User: What is the starting design, and how does it sit on its target?

The target, a bacterial helix-turn-helix transcriptional regulator: MARINAKALHEQAMRDDPEYRREYEALEEEYNLVEAMLDARQQAGLTQAQVAERMGVKQPVVAKMEGGKSNVSLDTLKRYAKATGTKIKVEFTRV

The starting nanobody: DVQLQASGGGSVQAGGSLRLSCVASQNISSFNGLGWYRQVPGSQRERVALIYGGGLLYAGSVEGRFTISRDNAKNSIYLQMNNLKPEDSAVYYCRAMGDNFYWGQGTQVTVSS

The predicted pose of the binder on its target:
């Protein structure tokens, strides 16, 4: 579980604590994916159950993907994108 | 159906402070994410601050100046905005993420030079 400092010391921890920085960035990356998935489904006007049907899976599978704790394979993510009428675009940014 | 009511916006001089509040119609502990977004006319909404996964995430442009917090007893989330800059002027929205996501109505923040 990522640890996030709620106080004004966040900037210092990002500079000075590599474990804190790694956890923060991992949490941010996880949320970015979850948000993109939820936005894609909402823009398509679909429920989790409707996406699951299009993917050929049970609704709890979609709920777990959208909850962010799932280790989603690229193939599964492509199927989610197809079910919501979207395509995946991936960028690696220099750190 | 989840309702979110944001308030606390207003006009302030650069360097000033404001505190935004967002009250939910149901228990906020049931949401996976709670956050503040902002939108300048003609642009997409951008994420400002987020409570997610037991942690707090901030946009780089507000880091160190803004603080998101929650009060489960009052079903409320807050955004404390310090050292405000003209580029912080926007309509601010709260957002809750559960099995779907929900938006509050916006509250205007205007920061004058």
């Amino acid at each position: 579980m990522a640890r996030i400092n709620a106080k004004a010391l966040h900037e210092q921890a990002m500079r000075d604590d590599p474990e804190y920085r790694r956890e923060y960035e991992a949490l941010e990356e996880e949320y970015n994916l979850v948000e993109a998935m939820l936005d894609a489904r909402q823009q398509a006007g679909l429920t989790q159950a409707q996406v699951a049907e299009r993917m050929g899976v049970k609704q709890p599978v979609v709920a777990k993907m959208e909850g962010g704790k799932s280790n989603v394979s690229l193939d599964t993510l492509k199927r989610y994108a197809k079910a919501t009428g979207t395509k995946i675009k991936v960028e690696f940014t220099r750190v | 159906d989840v309702q979110l009511q944001a308030s606390g916006g207003g006009s302030v001089q650069a360097g000033g402070s404001l505190r935004l509040s967002c009250v939910a119609s149901q228990n906020i502990s049931s949401f996976n994410g709670l956050g503040w977004y902002r939108q300048v006319p003609g642009s997409q909404r951008e994420r400002v601050a987020l409570i997610y996964g037991g942690g707090l995430l901030y946009a780089g442009s507000v880091e160190g100046r803004f603080t998101i917090s929650r009060d489960n007893a009052k079903n409320s989330i807050y955004l404390q905005m310090n050292n405000l800059k003209p580029e912080d002027s926007a309509v601010y929205y709260c957002r809750a993420m559960g099995d779907n996501f929900y938006w509050g109505q916006g509250t205007q923040v205007t920061v004058s030079s």

Model: It lies along a helical stretch of the target. CDR2 covers target Tyr24, Leu27 and Tyr31, CDR3 covers Val34 and Leu38, and binder Arg47 and Arg95 pair with acidic residues alongside. Numbering is sequential along each chain, with no antibody scheme. All structures and outcomes here are computed, not measured. Each candidate is compared with the parent, the best design so far.

User: What about Tyr52His/Gly54Met? Binder Tyr52 packs on target Leu27, Glu30 and Tyr31 and hydrogen-bonds to Glu30; Gly54 has no steady partner.

Model: It ranks far lower, with no reliable binding pose. The smaller, more polar histidine may cover that patch poorly, though methionine could also contribute.

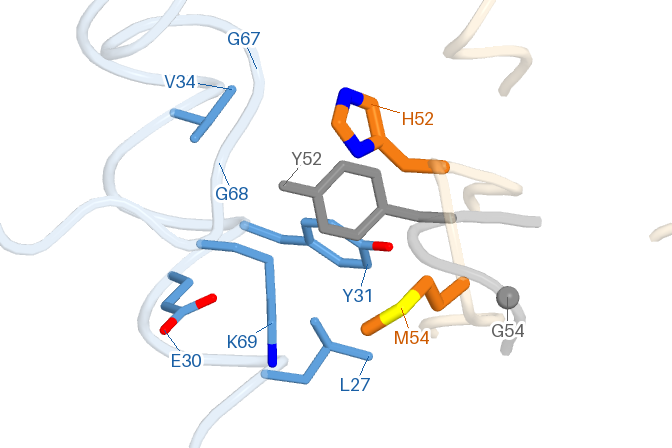
Tyr52His/Gly54Met near target Leu27, Glu30 and Tyr31, with old side chains gray, new ones orange and target residues blue. Throughout, dashed lines are the polar contacts of just the one model drawn; the discussion ignores those that don't recur across predictions.

User: And Leu56Ala/Phe101Asn? Leu56 grazes target Tyr24, while Phe101 rests on Leu38 and Asp39.

Model: This is expected to be a much weaker binder, and its placement is uncertain. Trading a hydrophobic ring for a small amide beside target Leu38 is a plausible cause.

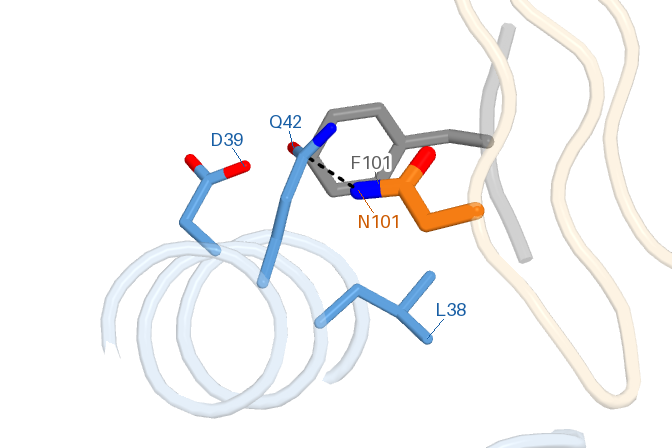
Phe101Asn beside target Leu38, Asp39 and Gln42.

User: Gly53Thr/Leu56Ile changes residues that only brush target Leu27 and Tyr24, respectively. Does that matter?

Model: The pair is predicted to be strongly deleterious, leaving no dependable pose. Such light contacts don't explain it, though two beta-branched residues might strain CDR2.

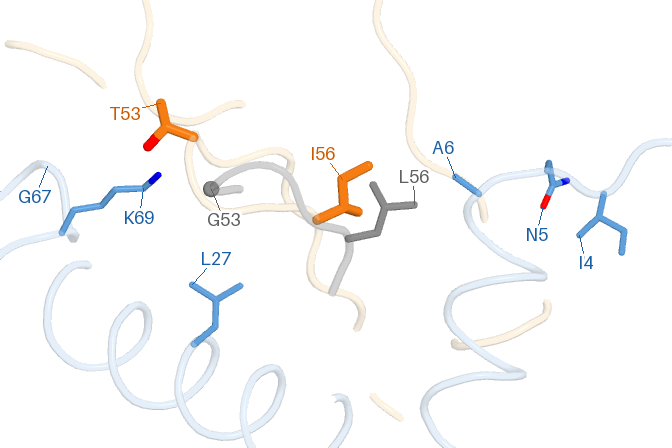
Leu56Ile/Gly53Thr with target Ile4, Leu27 and Lys69.

User: How does Leu57Tyr/Asp99Gly fare? Leu57 packs on target Tyr24, Leu27 and Glu28, and the Asp99 backbone bonds to Arg41.

Model: It ranks higher and becomes the parent. Tyr57 packs on target Tyr24 and Glu28 and hydrogen-bonds to the Tyr24 backbone, while binder Leu56 gains a backbone bond to Tyr24. Gly99 keeps the Arg41 bond. Better anchoring of CDR2 seems likely, but neither mutation appears alone.

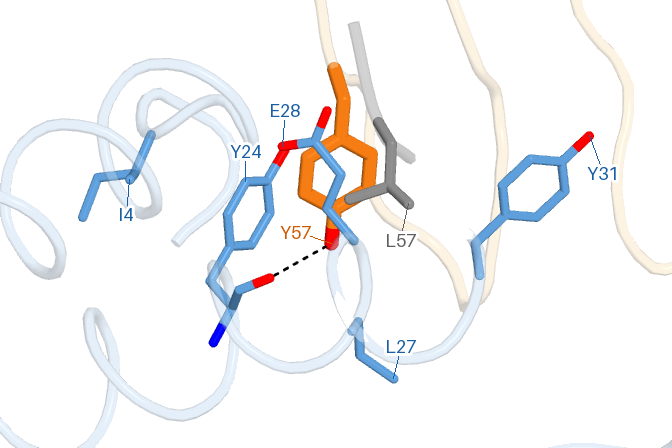
Leu57Tyr among target Tyr24, Leu27 and Glu28.

User: What of Leu50Pro/Gly53Arg/Leu56Val/Tyr57Lys? Leu50 lies on target Tyr31, Gly53 skims Leu27, and Leu56 and Tyr57 hold Tyr24.

Model: A much weaker binder is expected, with no convincing pose. Proline may distort the strand entering CDR2, and lysine gives up the tyrosine ring.

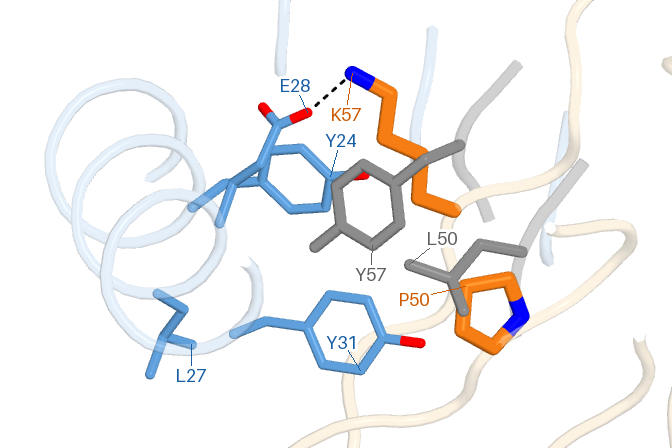
Tyr57Lys/Leu50Pro near target Tyr24, Glu28 and Tyr31.

User: Consider Tyr52Asp/Tyr57Asp/Asn100Asp/Phe101Leu. The tyrosines span target Tyr24 to Tyr31, Asn100 bonds to Arg41 and Gln42, and Phe101 packs on Tyr31, Glu35 and Leu38.

Model: That ranks far lower, and the nanobody docks differently. Asp52 pairs with target Arg41 but sits near Glu66, Asp57 has no steady partner, and Asp100 and Leu101 lie by Gln43. The acids are probably repelled from the original patch by target Glu28 and Glu30.

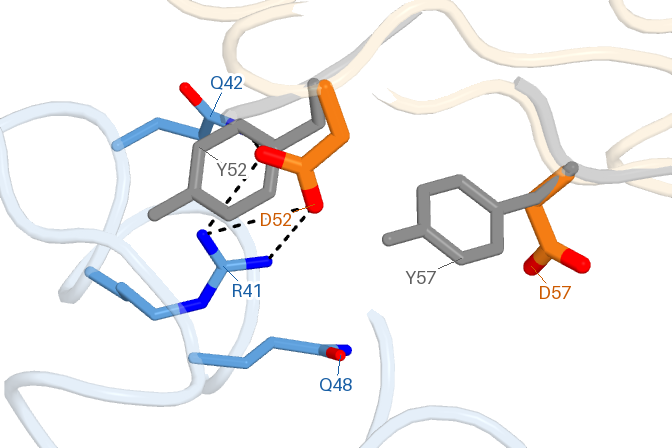
Tyr52Asp/Tyr57Asp with target Arg41, Gln42 and Gln48, the old binder laid onto the new pose.

User: And Gly53Leu/Tyr57Arg? Gly53 is just within reach of target Leu27; Tyr57 sits on Tyr24 and Glu28.

Model: The prediction is strongly deleterious, without a trustworthy pose. Arginine could in principle pair with target Glu28, but may be a poor substitute for the ring's packing.

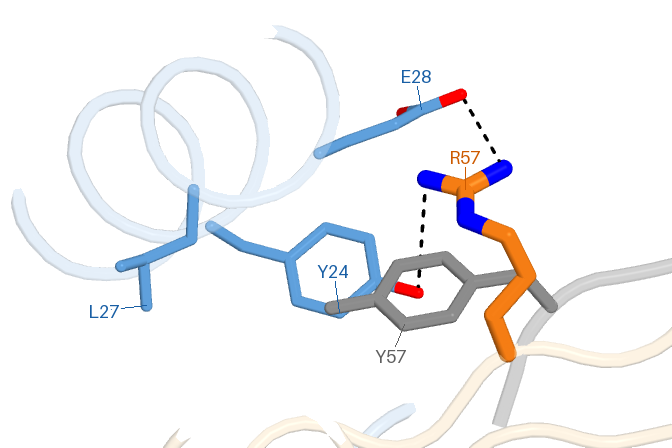
Tyr57Arg beside target Tyr24, Leu27 and Glu28.

User: What happens with Tyr52Asn/Gly53Tyr/Tyr57Phe/Phe101Tyr? The CDR2 positions face target Tyr24 through Tyr31, and Phe101 lies on Tyr31, Glu35 and Leu38.

Model: It ranks much lower, and no pose is well supported. Losing Tyr52 is again a suspect, though the four mutations cannot be separated.

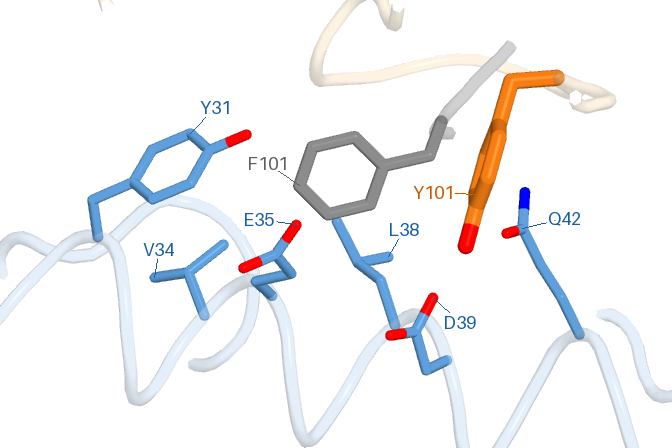
Phe101Tyr near target Tyr31, Glu35 and Leu38, the variant laid onto the earlier design's pose.

User: How about Met97Leu/Phe101Ile? Met97 covers target Tyr31, Val34 and Leu38, next to Phe101 on Tyr31, Glu35 and Leu38.

Model: This is predicted to be neutral, so the parent stays. Leu97 keeps methionine's partners and adds target Glu35; Ile101 packs on Leu38 and Asp39. This patch apparently accepts more than one hydrophobic shape.

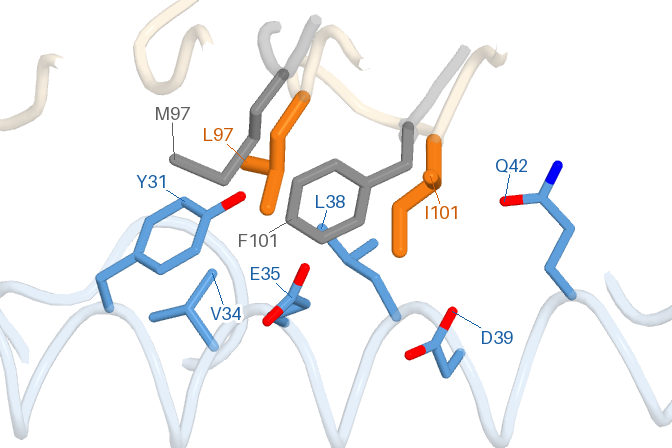
Phe101Ile/Met97Leu against target Tyr31, Val34 and Leu38.

User: And Gly53Lys/Gly55Ser? These glycines make only glancing contact with target Leu27 and Tyr24.

Model: The candidate is expected to be a stronger binder and takes over as parent. Lys53 packs on target Leu27 and forms a salt bridge with Glu30, while Ser55 packs on Tyr24. Lysine plausibly suits the spot because its hydrocarbon stem and charged tip each find a partner, though serine may share the credit.

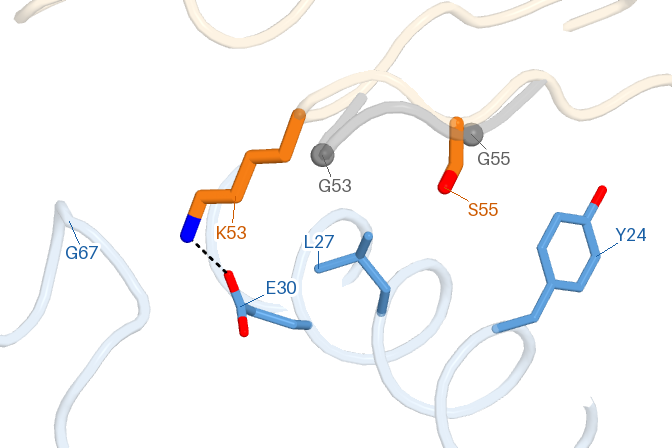
Gly53Lys/Gly55Ser with target Tyr24, Leu27 and Glu30.

User: What does Ser55Thr/Tyr57Met do? Both old residues pack on target Tyr24, and Tyr57 also bonds to its backbone.

Model: It ranks lower. Both new residues pack on target Tyr24 and Leu27, but the hydrogen bonds from binder positions 56 and 57 disappear, as does the salt bridge from binder Arg47 to target Glu28. Packing alone seems not to replace them.

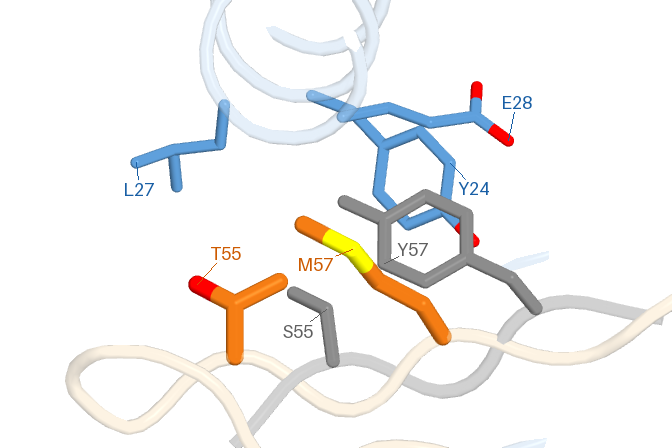
Tyr57Met/Ser55Thr by target Tyr24, Leu27 and Glu28.

User: And Met97Trp/Gly99Glu? Met97 touches target Tyr31, Val34 and Leu38, and the Gly99 backbone bonds to Arg41.

Model: Its rank is about the same, and the parent stands. Trp97 keeps target Tyr31 and Val34 and reaches Gly67, while Glu99 has no lasting contact. Position 97 appears to have room for bulk, and the bond from 99 looks dispensable.

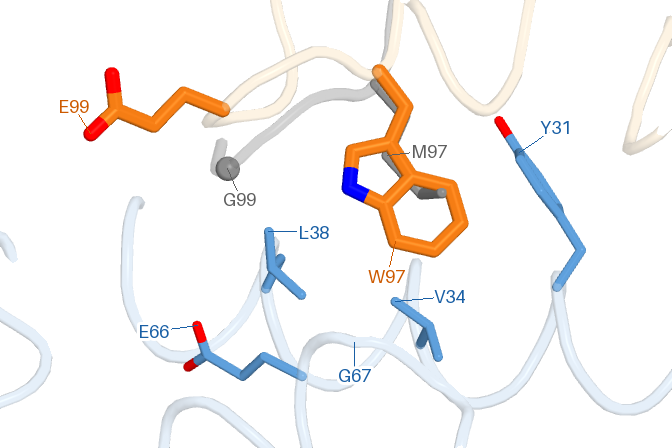
Met97Trp/Gly99Glu near target Tyr31, Val34 and Gly67.

User: What about Leu50Val/Leu56Tyr/Met97Leu/Asn100Asp? Leu50 and Met97 share target Tyr31, the Leu56 backbone bonds to Tyr24, and Asn100 bonds to Arg41.

Model: The set is predicted to be beneficial and is carried forward as the parent. Val50, Tyr56 and Leu97 keep those contacts. Asp100 forms a salt bridge with target Arg41, packs on Thr47 and Gln48, and bonds to the Gln48 backbone. In CDR1, binder Ser30 and Asn32 gain bonds to the target's Gly67 to Lys69 loop. The charge pair and loop contacts may outweigh some lost Phe101 packing, though no single mutation is isolated.

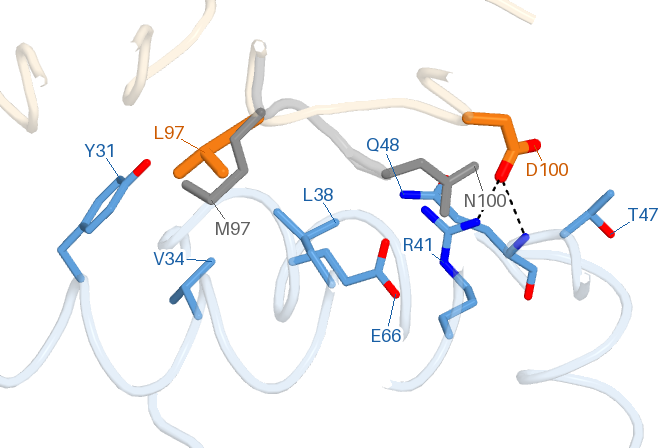
Met97Leu/Asn100Asp with target Val34, Arg41 and Gln48, the old binder laid onto the new pose.

User: How does Lys53Gln/Arg95Trp compare? Lys53 pairs with target Glu30; Arg95 pairs with Asp39 and contacts Leu38 and Gln42.

Model: It is predicted to be neutral and is not kept. Gln53 still packs on target Leu27 and hydrogen-bonds to Glu30, Trp95 packs on Tyr31, and binder Phe101 picks up Leu38. New packing may offset the two lost salt bridges.

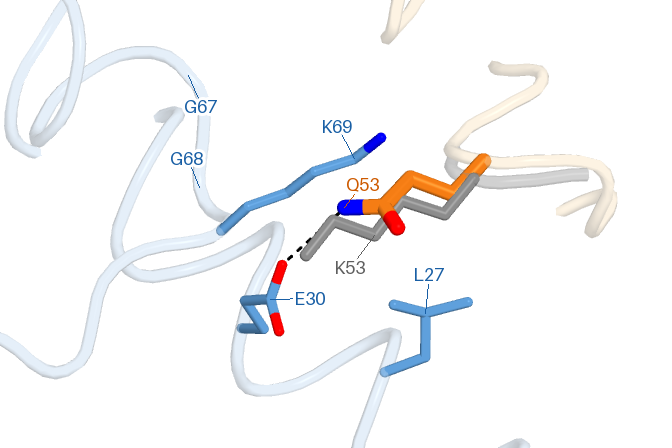
Lys53Gln among target Leu27, Glu30 and Lys69.

User: And Tyr57Thr/Gly98Leu? Tyr57 spans target Tyr24, Leu27 and Glu28, while Gly98 grazes Glu66 and Gly67.

Model: A weaker binder is expected. Thr57 reaches only target Glu28, Leu98 finds no steady partner, and CDR1 loses its bonds to the target loop. Threonine is probably too short to hold Tyr24.

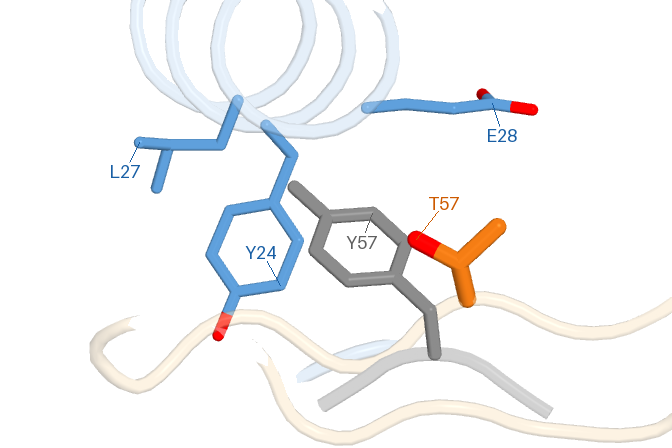
Tyr57Thr near target Tyr24, Leu27 and Glu28.

User: What of Ser30Thr/Asn32Gln/Val50Leu/Tyr57Phe? Binder Ser30 and Asn32 bond to the target's Gly67 to Lys69 loop, Val50 touches Tyr31, and Tyr57 bonds to Tyr24.

Model: These conservative mutations rank lower. Leu50 and Phe57 preserve the packing, but phenylalanine has no hydroxyl for the target Tyr24 backbone, and Thr30 and Gln32 lose their loop bonds. Precise hydrogen-bond geometry seems to matter.

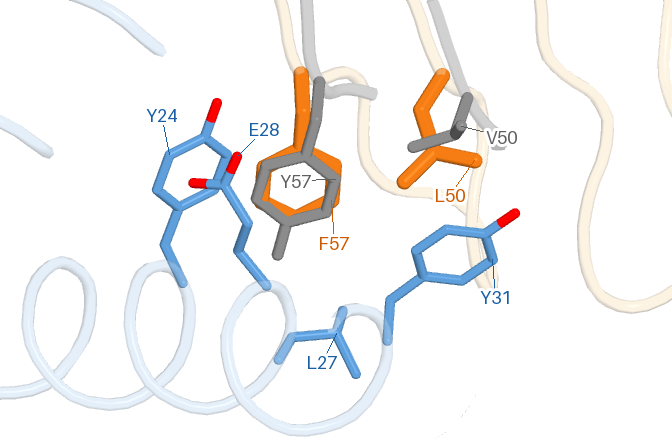
Tyr57Phe/Val50Leu against target Tyr24, Leu27 and Tyr31.

User: And Tyr52Gln/Gly99Thr? Tyr52 sits on target Leu27, Glu30 and Tyr31; Gly99 lightly meets Arg41 and Gln48.

Model: The pair is predicted to be highly deleterious. Gln52 bonds to target Tyr31 and Gly67 but leaves Leu27 and Glu30, Thr99 bonds to Gln48 through its backbone, and the CDR1 loop bonds vanish. Since position 99 has tolerated other residues, the missing ring is the likelier cause.

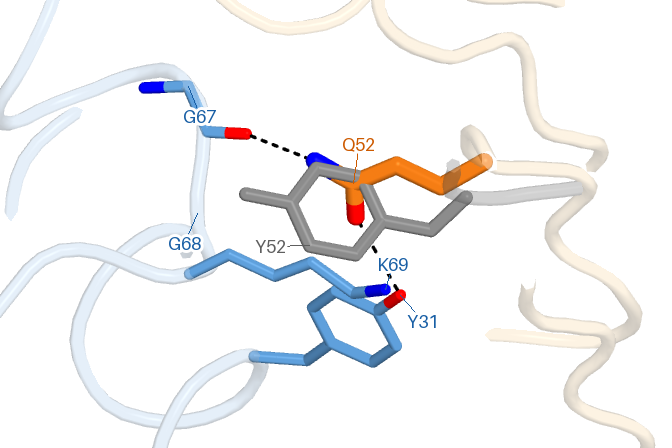
Tyr52Gln with target Tyr31, Gly67 and Lys69, the old binder laid onto the new pose.

User: How about Tyr56Met/Leu97Tyr? The Tyr56 backbone bonds to target Tyr24, and Leu97 packs on Tyr31 and Val34.

Model: This ranks lower. Met56 keeps its bond, while Tyr97 leaves target Tyr31, packs on Val34 and Leu38, and bonds to the Glu66 backbone. CDR1 loses its loop bonds, which may be the cost. Bulk alone is an unlikely explanation, since tryptophan is tolerated at 97 in an earlier parent.

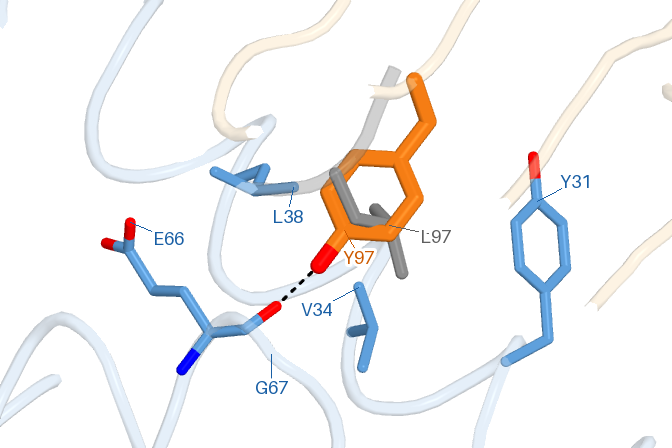
Leu97Tyr near target Val34, Leu38 and Glu66.

User: And Ser30Glu/Lys53Leu/Ser55Leu/Tyr57Ala? Ser30 bonds to target Lys69, Lys53 pairs with Glu30, and Ser55 and Tyr57 cover Tyr24.

Model: It is expected to be a far weaker binder. The leucines both pack on target Leu27, but the salt bridge from 53 is gone, Ala57 scarcely reaches Tyr24, and the binder's new Glu30 has no steady partner. Added hydrophobic contact apparently cannot repay those losses.

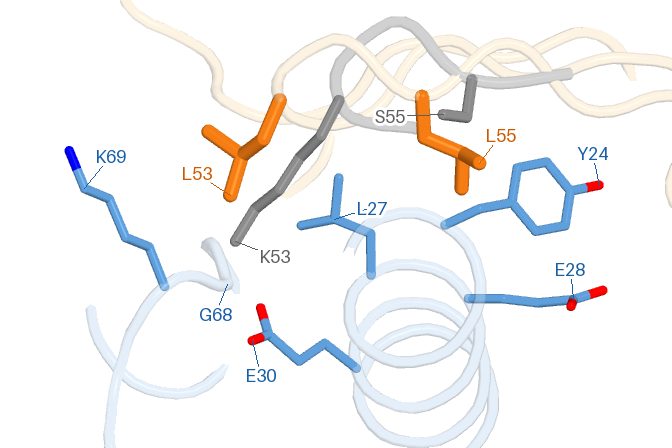
Lys53Leu/Ser55Leu with target Tyr24, Leu27 and Glu30.

User: Which design is best overall?

Model: The one carrying Leu50Val/Gly53Lys/Gly55Ser/Leu56Tyr/Leu57Tyr/Met97Leu/Asp99Gly/Asn100Asp. It ranks far higher than the start and has a confidently predicted interface.

Its sequence: DVQLQASGGGSVQAGGSLRLSCVASQNISSFNGLGWYRQVPGSQRERVAVIYKGSYYYAGSVEGRFTISRDNAKNSIYLQMNNLKPEDSAVYYCRALGGDFYWGQGTQVTVSS

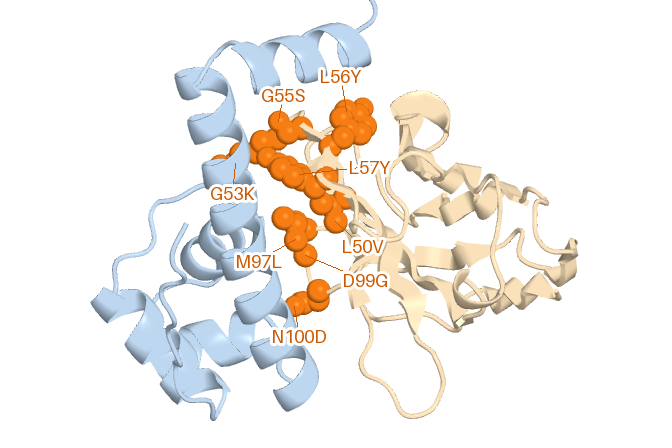
The final complex, with the target pale blue, the binder pale orange and side chains that differ from the start as orange spheres.

User: What does this target want from a binder?

Model: The predictions favor tyrosines at binder positions 52 and 57, covering target Tyr24, Leu27 and Tyr31 while hydrogen-bonding to Glu30 and the Tyr24 backbone. They favor hydrophobic residues at 50 and 97, against target Tyr31 and Val34, and phenylalanine or isoleucine at 101.

Around that core, the favored design matches charges: binder Arg47 with target Glu28 and Glu35, Lys53 with Glu30, Arg95 with Asp39, and Asp100 with Arg41, although glutamine at 53 and tryptophan at 95 are tolerated together. Binder Tyr37 bonds to target Tyr31 and Glu35, and binder Ser30 and Asn32 hold the backbone of the target's Gly67 to Lys69 loop.

Because mutations always come in groups, the cautions are inferences. The predictions disfavor replacing either key tyrosine, especially with small or charged residues, as well as proline at 50, asparagine at 101, and changes that cost CDR1 its hydrogen bonds to the target loop.